# Substitutions in a minibinder against a DUF4806 protein

A tryptophan in a loop, with a second tryptophan beside it, marks the binding site on this target, a DUF4806 domain-containing protein from *Cardiocondyla obscurior*. Helices supply much of the remaining surface. All structures and binding outcomes here are computed, not measured.

Target sequence: MCREINNRLERVETELKKLTAIMESQHKIISNILKCVQISRATTSSKPDIFPISSKEEMDTFEDADNDTYATVVNYFHYIGGFNLKEAVNLCLKESLSDAFTAEITWWGREEAKISLYDTKLTKAIYGTYI

Starting binder, 68 residues: SKELRRQLMQYFFLRQIFIMIKSGASESEIEEFIDYSMEEILEDEDDDDDEIVEEFKEKVEEYVEENQ

Co-folded model of the target and the binder:
Amino acid sequence: MCREINNRLERVETELKKLTAIMESQHKIISNILKCVQISRATTSSKPDIFPISSKEEMDTFEDADNDTYATVVNYFHYIGGFNLKEAVNLCLKESLSDAFTAEITWWGREEAKISLYDTKLTKAIYGTYI
Amino acid sequence: SKELRRQLMQYFFLRQIFIMIKSGASESEIEEFIDYSMEEILEDEDDDDDEIVEEFKEKVEEYVEENQ
Repeated sequence: MCREINNRLERVETELKKLTAIMESQHKIISNILKCVQISRATTSSKPDIFPISSKEEMDTFEDADNDTYATVVNYFHYIGGFNLKEAVNLCLKESLSDAFTAEITWWGREEAKISLYDTKLTKAIYGTYI
Repeated sequence: SKELRRQLMQYFFLRQIFIMIKSGASESEIEEFIDYSMEEILEDEDDDDDEIVEEFKEKVEEYVEENQ
């Protein structure tokens, strides 16, 4: 009788230790998720109003923007960045340029009536996110 | 860094290719743009390395599969 009660208590203690270890692991995962959510919320609430850039005129407006606007963009790109360089670059380009305007841009700007991307503040903002 | 700039340029071209596919561009138009993109990539490099061309072709296939 007392021996059987002690065996049950040992099982309960063993299960509590397992649950505690699982809860500690979950707490760590939740903490990591919370950091990601906080970054995402700040990024979402901070999305520059000029994005997506849909025309040459809007691009020129961004290229003349003051340092505060530029810093906001860099912070936005930093927080929307993905888990690797490929994902990060793709997200930055997708969020900053409309699909229609993307077709009007070339990297070097050599084609007639095409806008270059390589020397823009936008490119520097993406580049600076990964210093 | 030169690597980050190279990657940004290549992924910009990959995004343009994907937009062309989404918009229903012909196979011929897409192939022409891929050839154009490879020429632009090689001009950014100091040498005409066939490995860079093959790397880009692999990225095109991978990017299309991932963004279907």

The binder lays its first helix against the target's Trp107 and nearby helices, while its second helix reaches the target's Trp108 and Arg110. Each step makes one substitution in the baseline, the best design so far.

## Step 1: Arg5→Pro

Problem: Is Arg5→Pro predicted to undermine what the baseline does well?

Solution: No, it builds on it. Proline, early in the first helix, touches the target's Tyr127 as arginine did, so that contact seems not to need a charge. Binder Tyr36 gains a hydrogen bond to target Glu111 and binder Glu43 settles against target Arg110, while binder Glu40 loses a hydrogen bond to target Trp108. Which change matters is unclear. Pro5 joins the baseline.

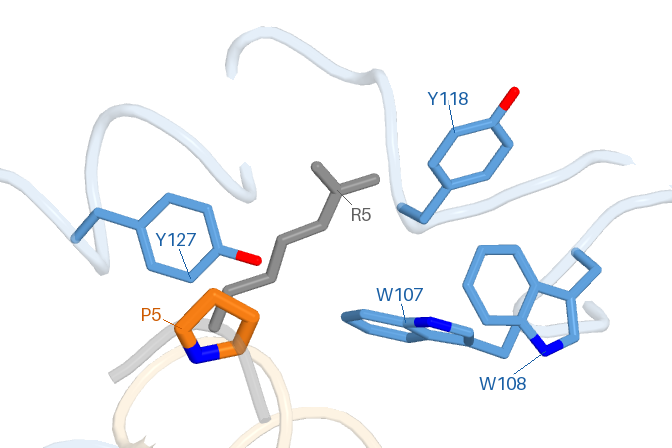
Arg5→Pro, with the old side chain gray, the new one orange, and target residues including Tyr127 blue. Here and below, any dashes link polar atoms that lie close in one sampled model; the text follows the consensus of the predictions, so the two can differ.

## Step 2: Leu8→Gln

Problem: Does Leu8→Gln weaken or strengthen the predicted association?

Solution: It weakens it greatly, leaving no reliable placement. Leu8 nestles among the target's Val89, Leu93, Trp107, Thr123, Ile126 and Tyr127. A polar amide probably gives up water there without finding adequate hydrogen bonds.

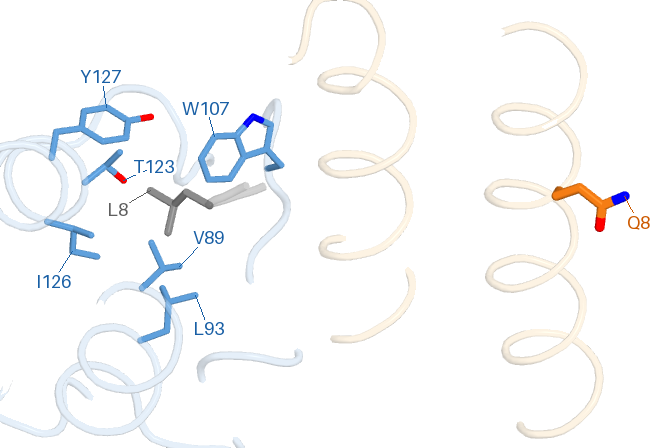
Leu8→Gln, overlaid on the baseline pose near target Val89, Leu93 and Trp107.

## Step 3: Phe12→Tyr

Problem: Is the Phe12→Tyr variant a weaker or stronger partner in the model?

Solution: Far weaker, it appears, with no dependable binding position. Phe12 fits against the target's Thr102, Ile105, Thr106, Trp107 and Leu117. This pocket may have neither room nor a partner for the added hydroxyl.

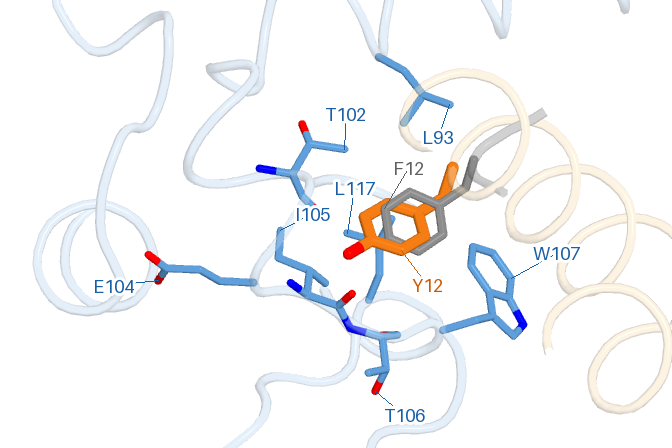
Phe12→Tyr, overlaid on the baseline pose near target Ile105, Trp107 and Leu117.

## Step 4: Arg15→Phe

Problem: Is Arg15→Phe expected to make the binder stickier?

Solution: No, likely less sticky, and its placement becomes uncertain. Arg15, in the first helix, lies along the target's Leu93 and Lys94 and forms a salt bridge with its Asp99. A wholly nonpolar ring may suit this partly polar patch poorly.

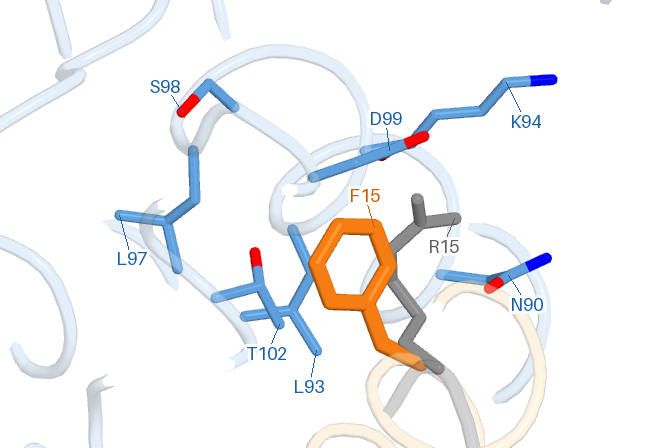
Arg15→Phe, overlaid on the baseline pose near target Leu93, Lys94 and Asp99.

## Step 5: Arg15→Tyr

Problem: Does Arg15→Tyr undermine the baseline's predicted binding?

Solution: No, it keeps pace. Tyrosine gives up the salt bridge but keeps the target's Leu93 and Lys94 and adds its Asn90 and Thr102. Binder Tyr11 gains target Leu85, while binder Leu8 and Phe12 lose some packing. The salt bridge is evidently replaceable, perhaps by a long side chain with a polar tip. The baseline retains arginine.

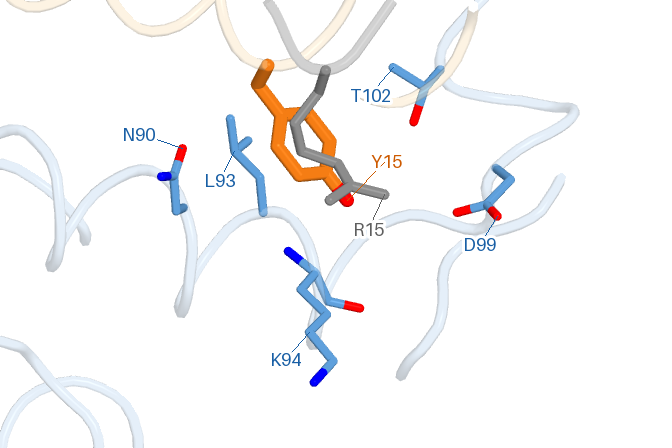
Arg15→Tyr beside target Asn90, Leu93, Lys94 and Thr102.

## Step 6: Glu3→Ile

Problem: Does Glu3→Ile weaken or strengthen the modelled association?

Solution: It weakens it sharply, and no convincing complex emerges. Glu3 makes no consistent target contact, so contacts do not explain this. Glutamate may help stabilize the start of the first helix.

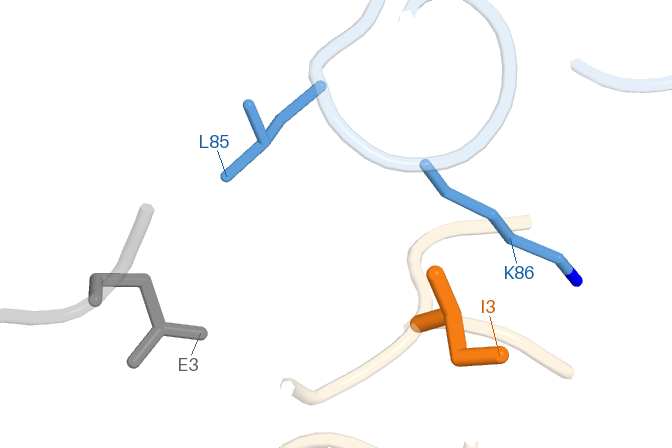
Glu3→Ile, overlaid on the baseline pose with target Leu85 and Lys86.

## Step 7: Phe12→Met

Problem: Does Phe12→Met give a weaker or stronger predicted partner?

Solution: Much weaker, it appears, without a settled pose. Methionine is hydrophobic, but its flexible chain probably cannot reproduce the flat face that phenylalanine offers the target's Trp107 loop.

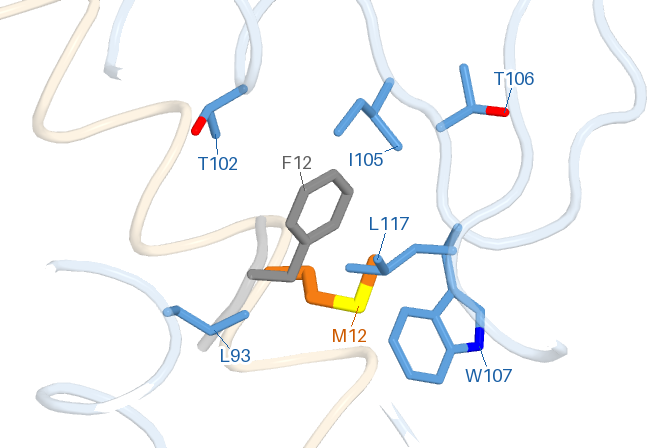
Phe12→Met, overlaid on the baseline pose near target Ile105, Thr106 and Trp107.

## Step 8: Met9→Tyr

Problem: Is Met9→Tyr likely to make the modelled binder stickier?

Solution: No, likely far less sticky, with its position in doubt. Met9 rests against the target's Trp107 and Trp108. Methionine can bend around these rings in a way that rigid, bulkier tyrosine may not.

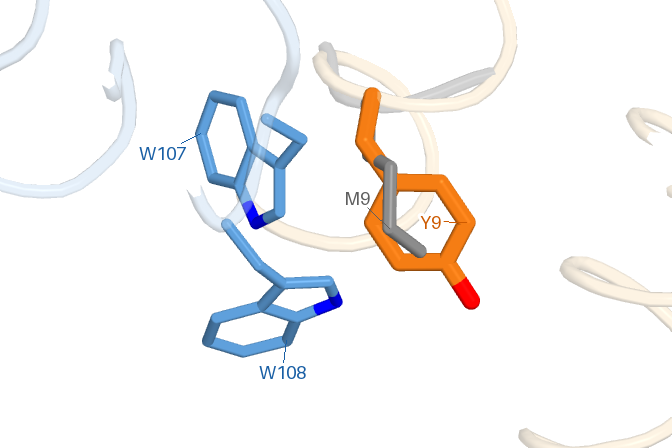
Met9→Tyr beside target Trp107 and Trp108.

## Step 9: Tyr11→Arg

Problem: Is Tyr11→Arg expected to undermine the baseline's hold on the target?

Solution: Yes, severely, and no trustworthy pose remains. Tyr11 covers the target's Lys86 and Val89. Arginine removes the aromatic surface and could bring a repelling positive charge near the lysine.

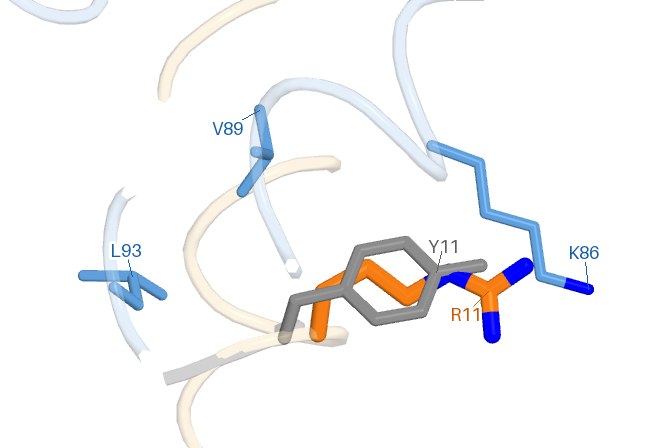
Tyr11→Arg, overlaid on the baseline pose near target Lys86 and Val89.

## Step 10: Ile19→Phe

Problem: Does Ile19→Phe weaken or strengthen the computed association?

Solution: It weakens it greatly, leaving the arrangement unresolved. Ile19, farther along the first helix, sits against the target's Asp99 and Thr102. A large ring may fit badly where a compact, branched side chain sits comfortably.

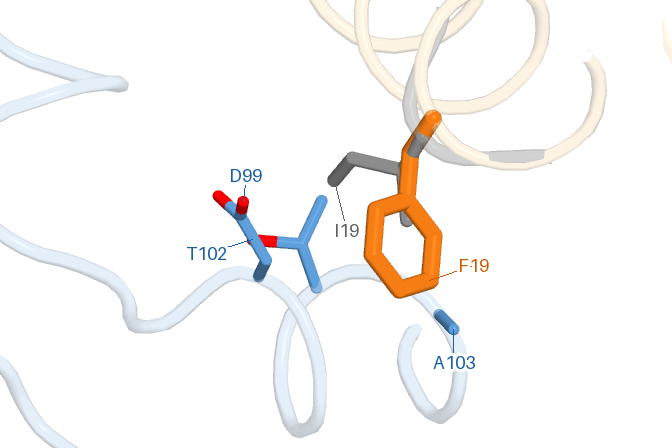
Ile19→Phe, overlaid on the baseline pose near target Asp99 and Thr102.

## Step 11: Ile19→His

Problem: Is the Ile19→His variant predicted to be a weaker or stronger partner?

Solution: Far weaker, it appears, again without a reliable placement. Histidine could in principle hydrogen-bond to the target's Asp99, but isoleucine's shape and nonpolar surface seem to matter more.

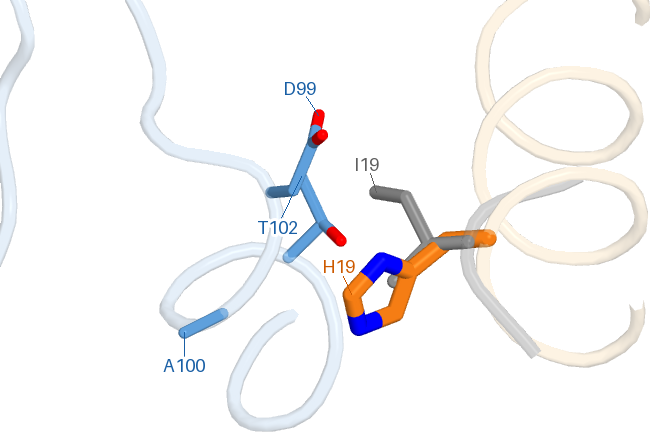
Ile19→His beside target Asp99, Ala100 and Thr102.

## Step 12: Phe12→Ile

Problem: Is Phe12→Ile expected to make the binder stickier?

Solution: No, likely less sticky. The loss is milder than with tyrosine or methionine, though the pose is still uncertain. Isoleucine probably underfills the space between the target's Ile105, Trp107 and Leu117.

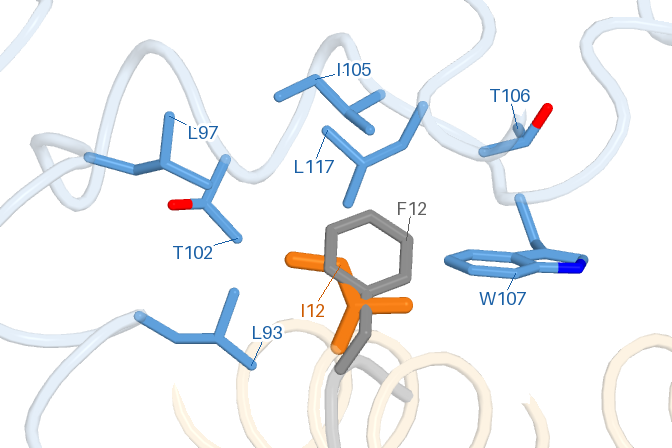
Phe12→Ile beside target Ile105, Trp107 and Leu117.

## Step 13: Glu40→Arg

Problem: Does Glu40→Arg undermine the baseline's modelled binding?

Solution: Yes, heavily, and the binder finds no secure position. Glu40, in the second helix, leans on the target's Trp108, shares a backbone hydrogen bond with it, and forms a salt bridge with the target's Arg110. Reversing the charge plausibly turns that attraction into repulsion.

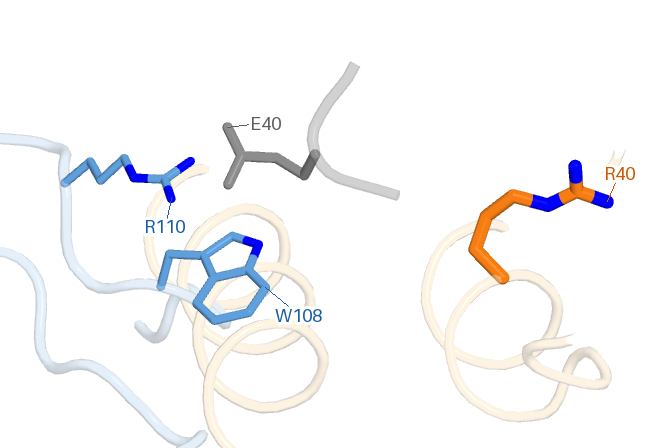
Glu40→Arg, overlaid on the baseline pose near target Trp108 and Arg110.

## Step 14: Arg15→Val

Problem: Does Arg15→Val weaken or strengthen the predicted association?

Solution: It weakens it drastically, with no credible pose. Valine cannot pair with the target's Asp99 and probably lacks the reach to cover its Leu93 and Lys94, as both arginine and tyrosine do.

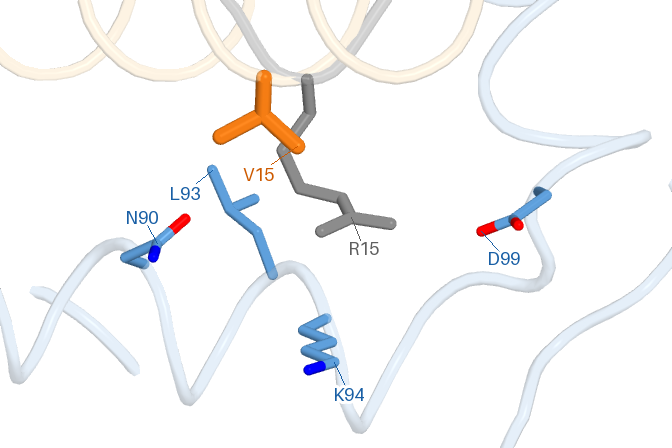
Arg15→Val, overlaid on the baseline pose near target Leu93, Lys94 and Asp99.

## Step 15: Phe12→Leu

Problem: Is the Phe12→Leu variant a weaker or stronger partner in the model?

Solution: Much weaker, it appears, with no clear placement. Even leucine fails to stand in for the ring against the target's Trp107 loop, suggesting that the pocket selects for shape as well as hydrophobicity.

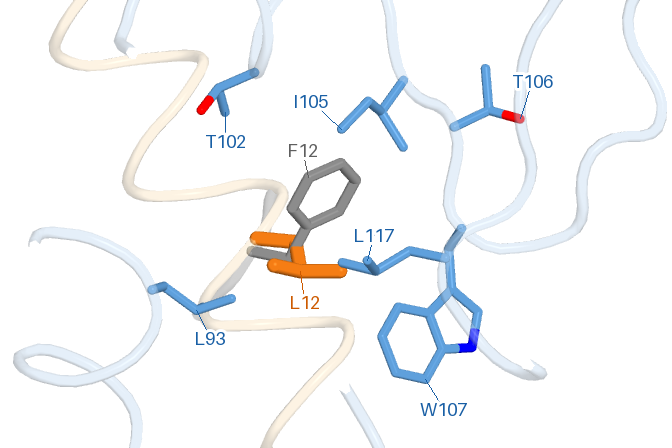
Phe12→Leu, overlaid on the baseline pose near target Ile105, Trp107 and Leu117.

## Step 16: Gln7→Leu

Problem: Is Gln7→Leu predicted to make the binder stickier?

Solution: Yes, likely far stickier. Gln7, in the first helix, touches only the target's Leu85, whereas leucine also reaches its Lys86 and Val89, probably extending the hydrophobic seam. Binder Tyr11 now meets target Asn90, and binder Glu40 regains its lost hydrogen bond to target Trp108. The Tyr36 and Glu43 contacts gained in step 1 disappear. Leu7 joins the baseline.

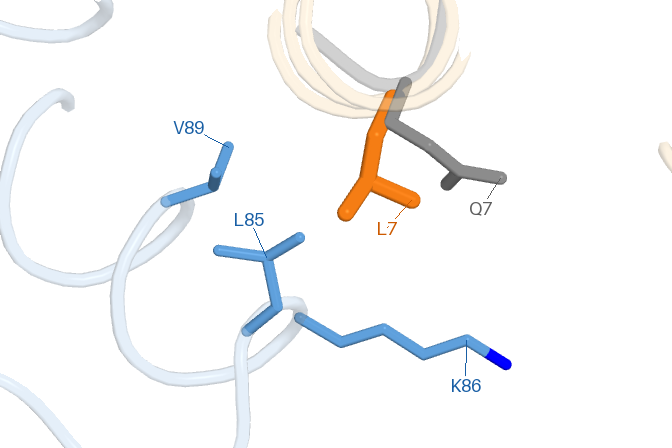
Gln7→Leu beside target Leu85, Lys86 and Val89.

## Step 17: Ile19→Ser

Problem: Is Ile19→Ser expected to undermine what the baseline does well?

Solution: Yes, badly. Serine loses isoleucine's packing on the target's Asp99 and Thr102, probably because it is too small. Binder Phe12 slips off target Trp107, and binder Arg15 trades its packing on target Leu93 and Lys94 for hydrogen bonds to the backbone of Leu93 and Leu97. A new contact between binder Glu3 and target Leu85 does not compensate.

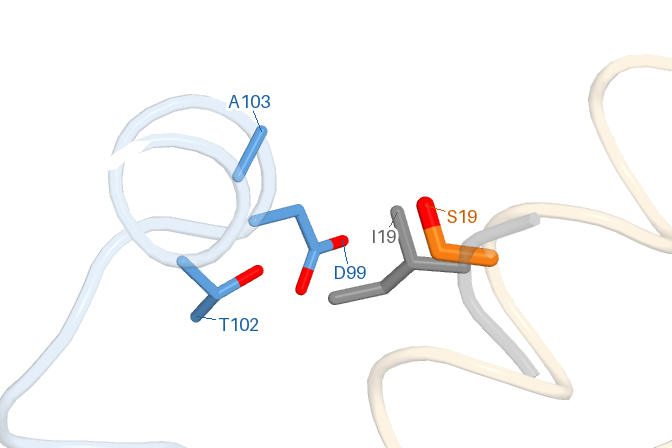
Ile19→Ser beside target Asp99, Thr102 and Ala103.

## What this target wants

The best design carries Arg5→Pro and Gln7→Leu. Its interface is confidently modelled, and it is predicted to bind far better than the start.

Final binder: SKELPRLLMQYFFLRQIFIMIKSGASESEIEEFIDYSMEEILEDEDDDDDEIVEEFKEKVEEYVEENQ

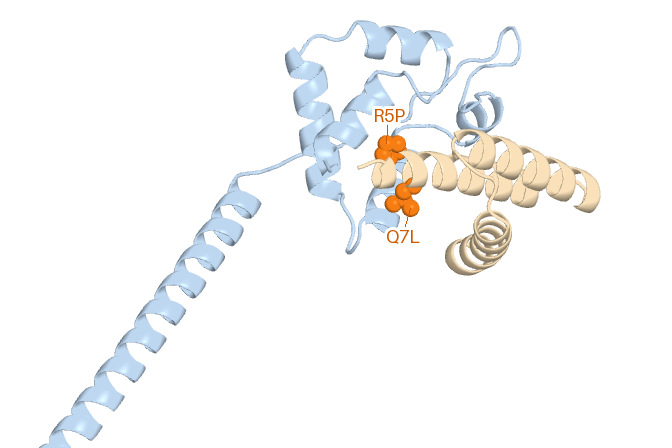
The final complex, with the target pale blue, the binder pale orange, and the substituted side chains as orange spheres.

The predictions favor a closely fitted, largely hydrophobic first helix. On the binder, that means leucine at 7 and 8 against the target's helices, flexible methionine at 9 against the tryptophans, an aromatic tyrosine at 11, phenylalanine at 12 in the loop pocket, and compact isoleucine at 19. Proline suits position 5, and position 15 accepts a long, polar-tipped arginine or tyrosine.

Binder Leu4, Phe13, Gln16 and Tyr63 also contribute contacts, though their alternatives are untested. Near the target's Trp108 and Arg110, the predictions favor keeping the second helix acidic: Glu40 hydrogen-bonds to the tryptophan, and Glu43 supplies the final design's salt bridge to the arginine.

They disfavor a polar amide at binder position 8, positive charge at 11 or 40, tyrosine at 9, phenylalanine or valine at 15, and rings or serine at 19. They also warn against even conservative substitutions of Phe12, and against assuming that a residue without target contacts, such as Glu3, is free to change.